Reading a minibinder's interface with an Emticicia F0F1-ATPase subunit

The surface in question is mostly helical and rich in leucine, isoleucine and other oily side chains, with a short loop between the helices. It belongs to an F0F1-ATPase subunit from Emticicia, and the sequence used may be just one domain of it. All structures and binding outcomes here are computed, and none has been measured.

Target sequence: MQDDNNSNNRRTWLKFTQIGLQMIITIGLGTWFGYWLDTRSDSKTPVYTLILSLTSIGVSLYNVIRQLPKQ

Starting binder, 91 residues: SPEEELLELMEEVEETEDPEERKEKLAEVRRMMPFAGIAQEFFDFLMDFIAERYGPENRELIERFAEIGEELMDLRLEPMIREMKEELRNQ

This is the structural model for those sequences.
């Protein structure tokens, strides 16, 4: 009986942990890619870093919403 | 019980009409959700790193983008909270 309750908690916990990790990876990769592009462009203003970091946040949030349970 | 505390805060957010007060309550909910808090801390760290790397010439621009990023995270937090609230109530 206690194991059944633990199963439900772990399933919910794993789902939200996976979503959170996906957000971090997407934001990190997007920001890193923008920083890399800024370095190659010899820019003194981090334009690609800033634009791509915001784009990555938007993409990350979109993916989170799509991964939420649908009914 | 942390689940009941979270549900109470979510109800307070729904009842709050003042945008400033609502934003404060959303910040408390964000702290109780470990995934959202970690993502925001990571974003803050990245923006700090960029600000240090590119110096004071770009400080104003970087701060503006950081504020937009935080607002985007706050705006998308509400649908996540609503889905989580429904899931917890079904338990």
């Amino acid at each position: 009986m206690q194991d059944d309750n633990n199963s439900n908690n772990r399933r919910t916990w794993l789902k939200f942990t996976q979503i959170g990790l996906q957000m971090i990876i997407t934001i990190g990769l997007g920001t890193w890619f923008g920083y890399w592009l800024d370095t190659r462009s010899d820019s003194k203003t981090p334009v690609y870093t800033l634009i791509l970091s915001l784009t990555s946040i938007g993409v990350s949030l979109y993916n989170v919403i799509r991964q939420l349970p649908k009914q | 019980s942390p689940e009941e505390e979270l549900l109470e805060l979510m109800e307070e957010v729904e009842e709050t009409e003042d945008p400033e007060e609502r934003k404060e309550k959303l910040a408390e909910v964000r702290r109780m959700m470990p995934f959202a808090g970690i993502a925001q801390e990571f974003f803050d760290f990245l923006m700090d790193f960029i600000a240090e790397r590119y110096g004071p010439e770009n400080r104003e621009l970087i701060e503006r983008f950081a504020e937009i990023g935080e607002e985007l995270m706050d705006l998308r937090l509400e649908p996540m909270i609503r889905e989580m609230k429904e899931e917890l109530r079904n338990q």

Each design makes one edit to the reference, meaning the best binder so far, and is compared with it. The starting binder is the first reference, and it has no reliably modelled position on the target.

Q: The first design changes binder arginine 53 to lysine, in helix 3, where no contacts can yet be assigned. What is the predicted consequence for binding?

A: None. The binder still lacks a dependable placement. Trading one long, positive side chain for another probably changes little, and the reference stays.

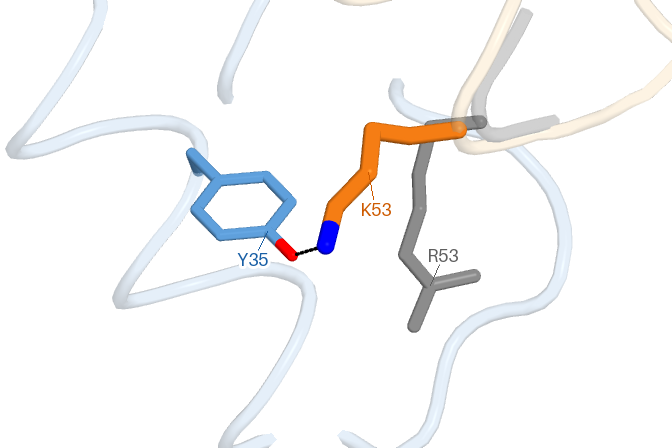
Binder arginine 53 to lysine beside target Tyr35, with the old side chain gray, the new one orange and the target blue. Throughout, dashed lines are the polar contacts of just the one model drawn; the text counts only contacts that most of the models share.

Q: Would changing binder asparagine 58 to tyrosine hurt binding? This helix 4 residue has no known partners so far.

A: Yes, it is predicted to hurt, and the edit is dropped. A small amide becomes a large ring, but neither version settles on the target, so contacts cannot explain the decline.

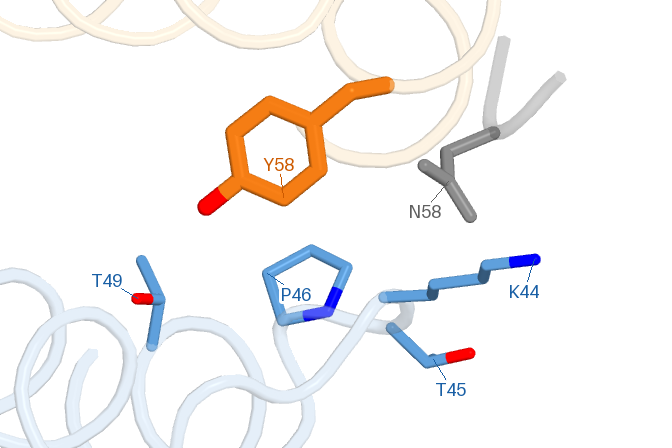
Binder asparagine 58 to tyrosine, with target Lys44, Thr45, Pro46 and Thr49.

Q: Binder isoleucine 68, also in helix 4, has no assignable contacts either. Is isoleucine 68 to leucine predicted to strengthen or weaken binding?

A: Neither; predicted binding stays about the same. The placement remains uncertain, and the two side chains match in size and oiliness. Ile68 stays.

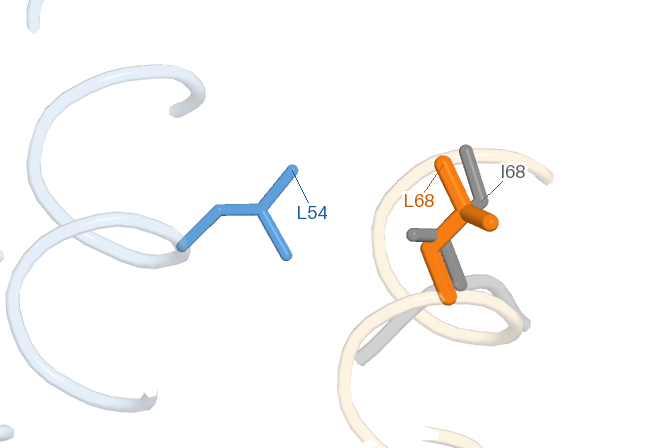
Binder isoleucine 68 to leucine, with target Leu54.

Q: The next edit is binder phenylalanine 65 to valine, at a helix 4 position whose partners are still unknown. What is the predicted effect?

A: None. The valine does rest against target Leu50 and Leu54, a plausible match of nonpolar groups. A definite contact need not mean a better design, however, and the reference is unchanged.

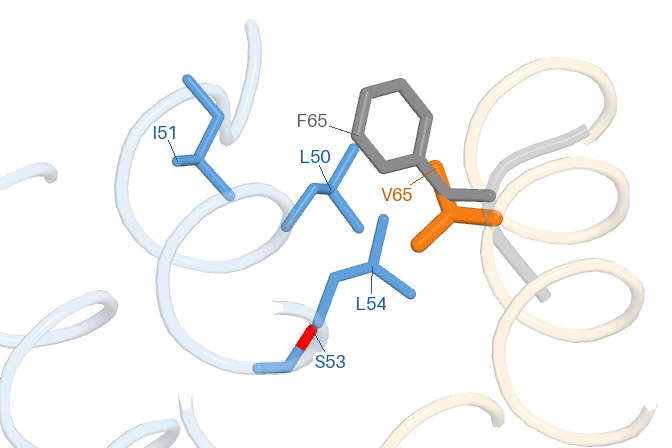
Binder phenylalanine 65 to valine, with target Leu50, Ile51, Ser53 and Leu54.

Q: Binder glutamate 83 lies late in helix 4, with no established contacts. Would glutamate 83 to leucine harm how the binder sticks?

A: No, it is predicted to help, and this design becomes the reference. The binder now has a credible placement, with Leu83 against target Gln67 and Leu68. A likely reason is that leucine can shed water and lie against these side chains more cheaply than a charged glutamate can.

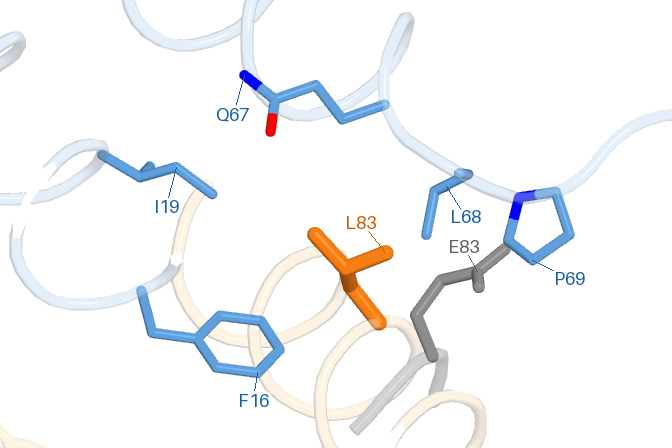
Binder glutamate 83 to leucine, with target Phe16, Ile19, Gln67, Leu68 and Pro69.

Q: Binder glutamate 28, in helix 2, makes no lasting contact with the target. Should glutamate 28 to alanine strengthen or weaken binding?

A: Neither is predicted, and the edit is not kept. Alanine also stays clear of the target. Elsewhere, binder Phe43, Leu83 and Glu86 lose touch with target Ile27, Gln67 and Pro69, respectively, at no evident cost.

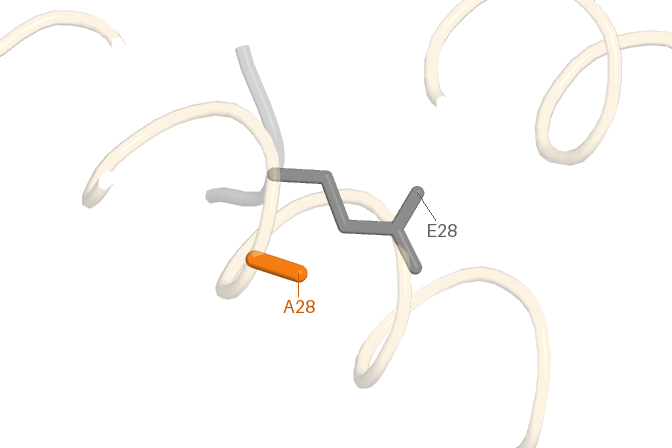
Binder glutamate 28 to alanine, with no target residue near enough to draw.

Q: Binder alanine 39, in helix 3, only grazes target Ile24. What verdict describes the predicted result of alanine 39 to methionine?

A: Decline. The binder loses its reliable placement, so Ala39 stays. Methionine suits an oily surface chemically, but the helices probably approach too closely here to admit its length.

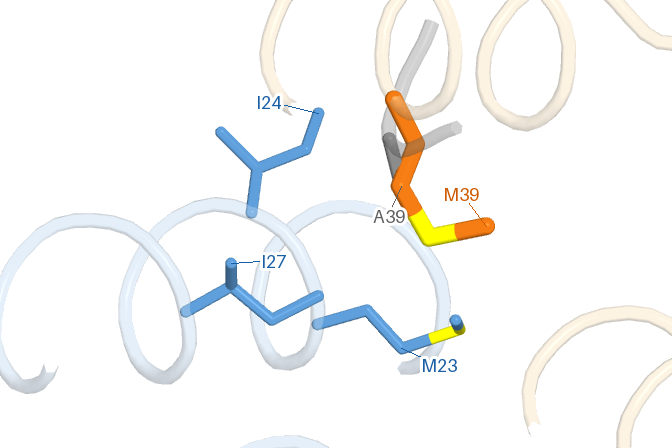
Binder alanine 39 to methionine, with target Met23, Ile24 and Ile27.

Q: Binder arginine 76, in helix 4, lies against target Met23 and Leu61. Would arginine 76 to histidine hurt binding?

A: No, it should help according to the prediction, and His76 joins Leu83 in the reference. Histidine keeps both partners, adds packing and a hydrogen bond with target Ser60, and hydrogen-bonds to the backbone of target Leu61. A compact, mostly uncharged ring probably fits this largely nonpolar site better than a long cation.

Other contacts shift too. Binder Phe35, Met73 and Leu75 gain target Trp13, Ile27 and Leu61, respectively, while binder Ile38 and Phe43 leave target Ile24 and Ile27.

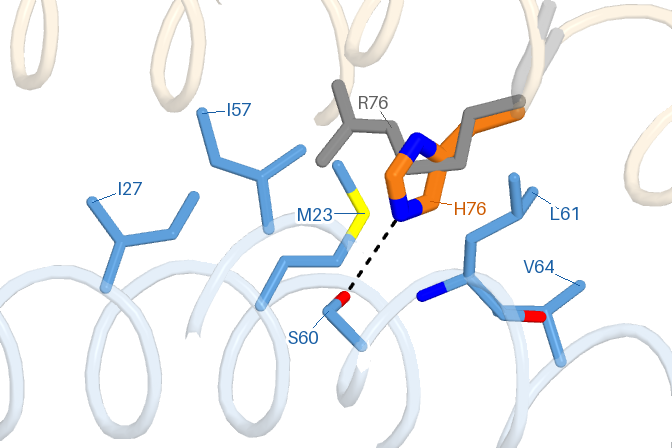
Binder arginine 76 to histidine, with target Met23, Ile27, Ile57, Ser60, Leu61 and Val64.

Q: In this new reference, binder Glu28 still has no steady target partner. Is glutamate 28 to alanine now predicted to strengthen or weaken binding?

A: Neither; predicted binding is about level. Alanine finds no partner, as expected for a position away from the interface, and the reference stands.

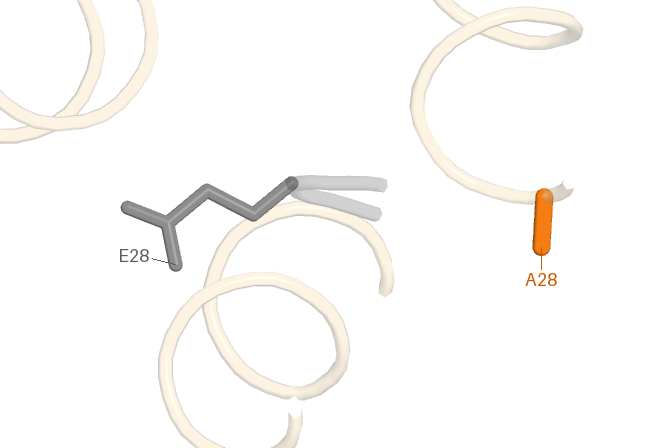
Binder glutamate 28 to alanine, with the old binder laid onto the new pose and no target residue within drawing range.

Q: Binder Asn58 now hydrogen-bonds to the backbone of target Lys44 and rests on target Pro46, both in the loop. What is the predicted consequence of asparagine 58 to leucine?

A: Decline, and a large one. The binder no longer settles in a dependable position, and the edit is discarded. Leucine is close to asparagine in size but has no side-chain group for hydrogen bonding. Together with the earlier tyrosine result, this suggests that the site needs a small polar group able to meet the loop's backbone.

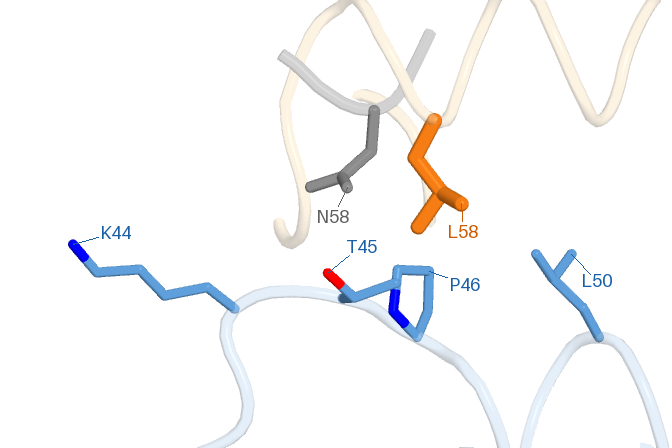
Binder asparagine 58 to leucine, laid onto the earlier design's pose, with target Lys44, Thr45, Pro46 and Leu50.

Q: Binder isoleucine 50, in helix 3, touches target Tyr35, Pro46 and Thr49. Would isoleucine 50 to leucine hurt?

A: No, the prediction shows no real effect. Of those partners leucine keeps only Thr49, and binder Phe35 leaves target Trp13, but binder Asn58 gains a hydrogen bond to target Thr45. These changes may offset each other. Ile50 stays.

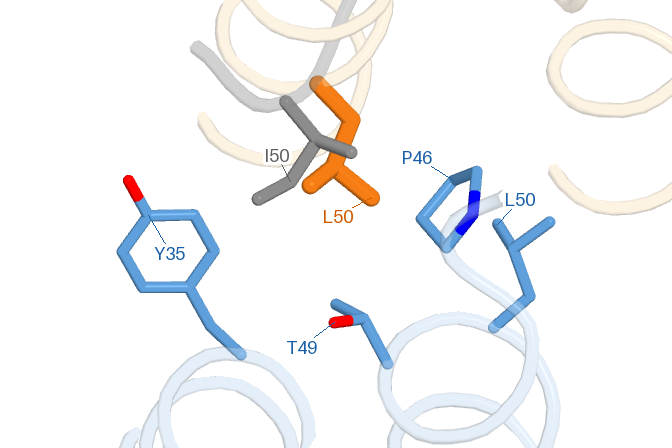
Binder isoleucine 50 to leucine, with target Tyr35, Pro46, Thr49 and Leu50.

Q: Binder Arg53 now leans on target Tyr35. Is arginine 53 to tryptophan predicted to strengthen or weaken binding?

A: It is predicted to weaken it, so arginine stays. Tryptophan both packs against target Tyr35 and hydrogen-bonds to it, yet binder Phe49 and Ile50 lose that tyrosine, and binder Tyr54 loses target Thr45. The rigid double ring probably crowds out its neighbours, costing more than it adds.

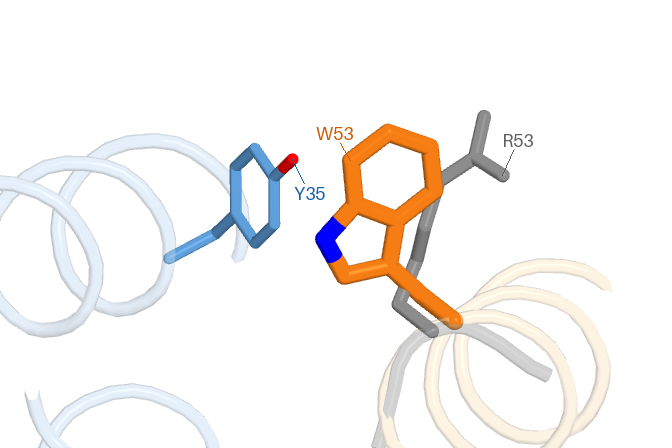
Binder arginine 53 to tryptophan, with target Tyr35.

Q: Binder glutamate 86, near the end of helix 4, sits against target Pro69. Which word sums up the predicted effect of glutamate 86 to phenylalanine?

A: None. The ring lies on the same proline, binder Leu83 gains target Lys15, and binder Phe35 loses target Trp13. This edge of the interface may be too exposed to reward an oily side chain, and the edit is not kept.

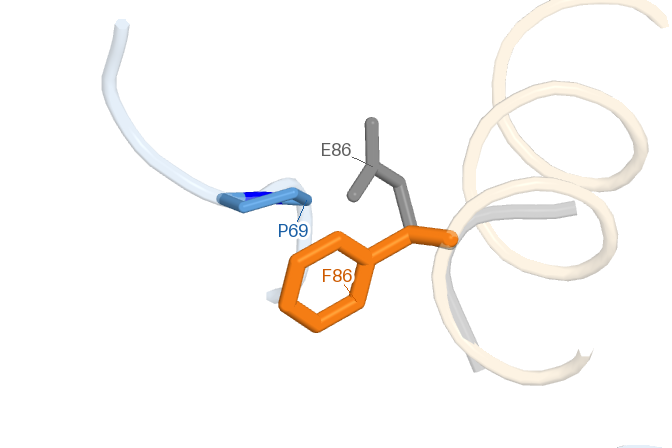
Binder glutamate 86 to phenylalanine, with target Pro69.

Q: Binder arginine 31, in helix 2, has no persistent target contact. Would arginine 31 to glutamate damage binding?

A: No, little change is predicted. Glutamate has no steady partner either, so the reversed charge is probably too distant to matter. Binder Phe35 again slips off target Trp13, and the reference remains as it is.

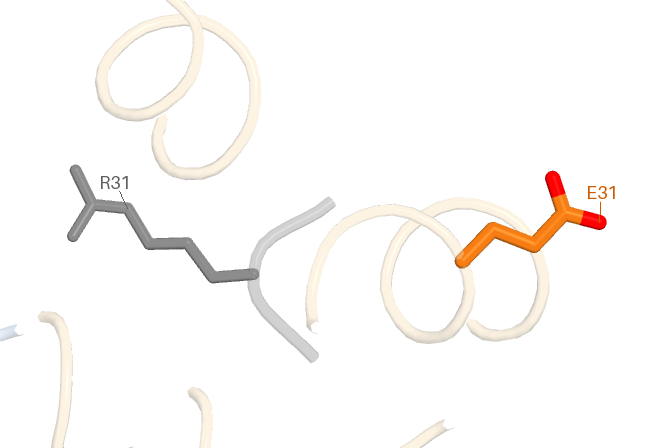
Binder arginine 31 to glutamate, with the old binder laid onto the new pose and no target residue close enough to show.

Q: Binder proline 79, within helix 4, touches target Ile65. Is proline 79 to alanine expected to strengthen or weaken binding?

A: It is predicted to strengthen it, and Ala79 enters the reference. Alanine lies against target Val64 instead. Binder His76 also reaches that valine, and binder Leu6 and Ile38 gain target Trp13 and Ile24. Meanwhile, binder Phe35, Ala39 and Met73 lose target Trp13, Met23 and Ile27, respectively.

Proline cannot donate a backbone hydrogen bond and tends to bend a helix. Alanine probably lets helix 4 take a more regular shape and sit better along the target.

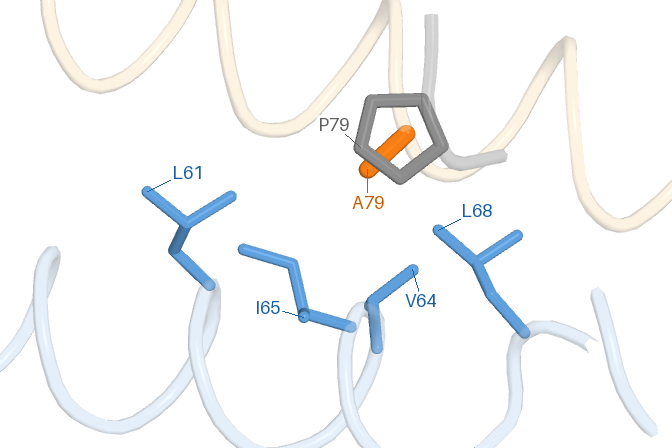
Binder proline 79 to alanine, with target Leu61, Val64, Ile65 and Leu68.

Q: With Ala79 in place, binder Glu28 remains out of steady contact with the target. What is predicted for glutamate 28 to alanine?

A: None. Alanine makes no lasting contact itself, though binder Ala39 regains target Met23. Position 28 appears to matter little in any of the backgrounds tried, and glutamate stays.

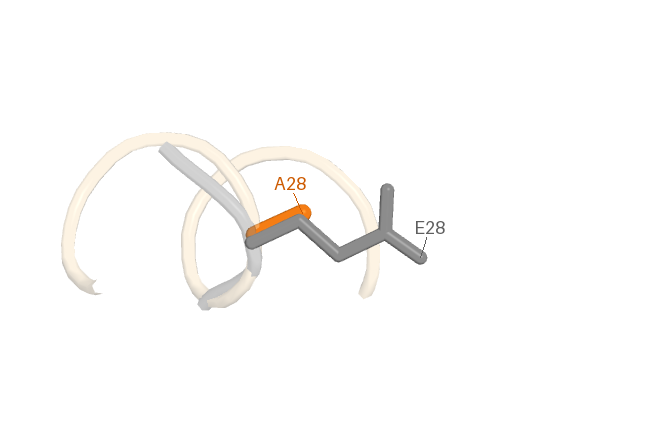
Binder glutamate 28 to alanine, with no target residue nearby to draw.

Q: Binder Phe65 now rests on target Leu50 and Leu54. Would phenylalanine 65 to tyrosine hurt binding?

A: No, the predicted effect is negligible, and Phe65 stays. Tyrosine keeps both partners. Valine reaches the same leucines in an earlier design, which suggests that this patch accepts nonpolar surfaces of different shapes.

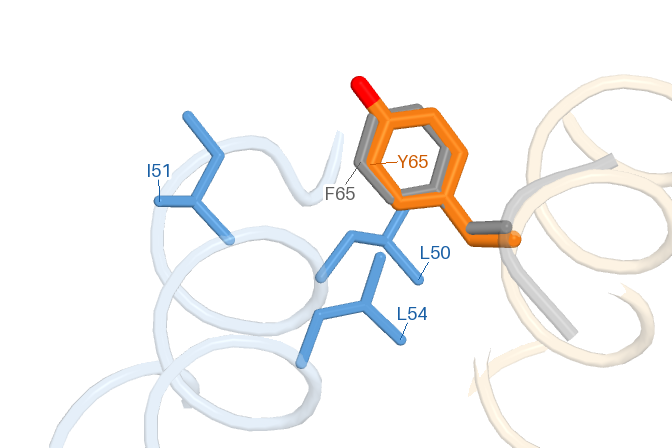
Binder phenylalanine 65 to tyrosine, with target Leu50, Ile51 and Leu54.

The best design overall carries glutamate 83 to leucine, arginine 76 to histidine and proline 79 to alanine, all in helix 4. Its predicted binding is far better than that of the start, and its interface is modelled with confidence.

Final binder: SPEEELLELMEEVEETEDPEERKEKLAEVRRMMPFAGIAQEFFDFLMDFIAERYGPENRELIERFAEIGEELMDLHLEAMIRLMKEELRNQ

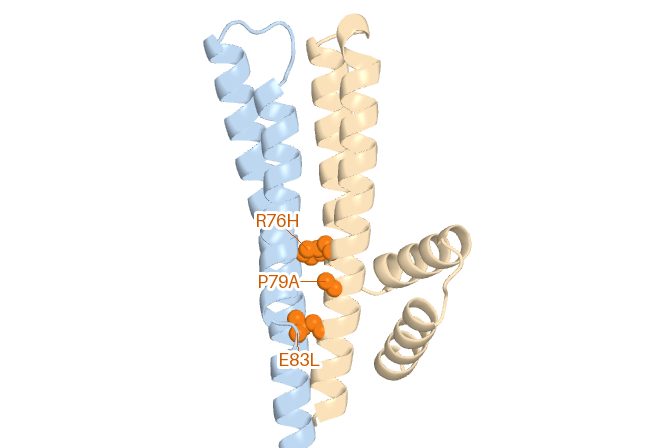
The whole final complex, with the target pale blue, the binder pale orange and the side chains that differ from the start as orange spheres.

On this target, the predictions favor a broad nonpolar face built from binder helices 3 and 4. In helix 3, Phe35, Ile38, Ala39 and Phe42 gather around target Ile24, while Phe49, Ile50 and Tyr54 meet target Tyr35. In helix 4, Leu61, Ile62, Phe65, Ile68, Leu72 and Met73 cover target Leu50, Leu54 and Ile57, and Met80 and Met84 meet target Phe16. Toward the binder's end, Glu87 forms a salt bridge with target Lys15, and Gln91 hydrogen-bonds to target Asn8 and Thr12. Most of these positions are not varied, so their roles are inferred from the model.

Among the binder positions tested, the predictions favor leucine at 83 against target Gln67 and Leu68, and a small, helix-friendly residue at 79 against target Val64. At 76 they favor histidine, among target Met23, Ser60, Leu61 and Val64. Its hydrogen bonds do not persist in the final model, so fit may matter more there. At 58 they favor asparagine, bonded to the backbone of target Lys44.

The edits tried at binder positions 28, 31, 50, 65, 68 and 86 make little predicted difference. The predictions argue against methionine at 39, tryptophan at 53, leucine or tyrosine at 58, arginine at 76, proline at 79 and glutamate at 83. Oily as the target is, they favor added nonpolar bulk only where there seems to be room for it and no needed polar contact is sacrificed.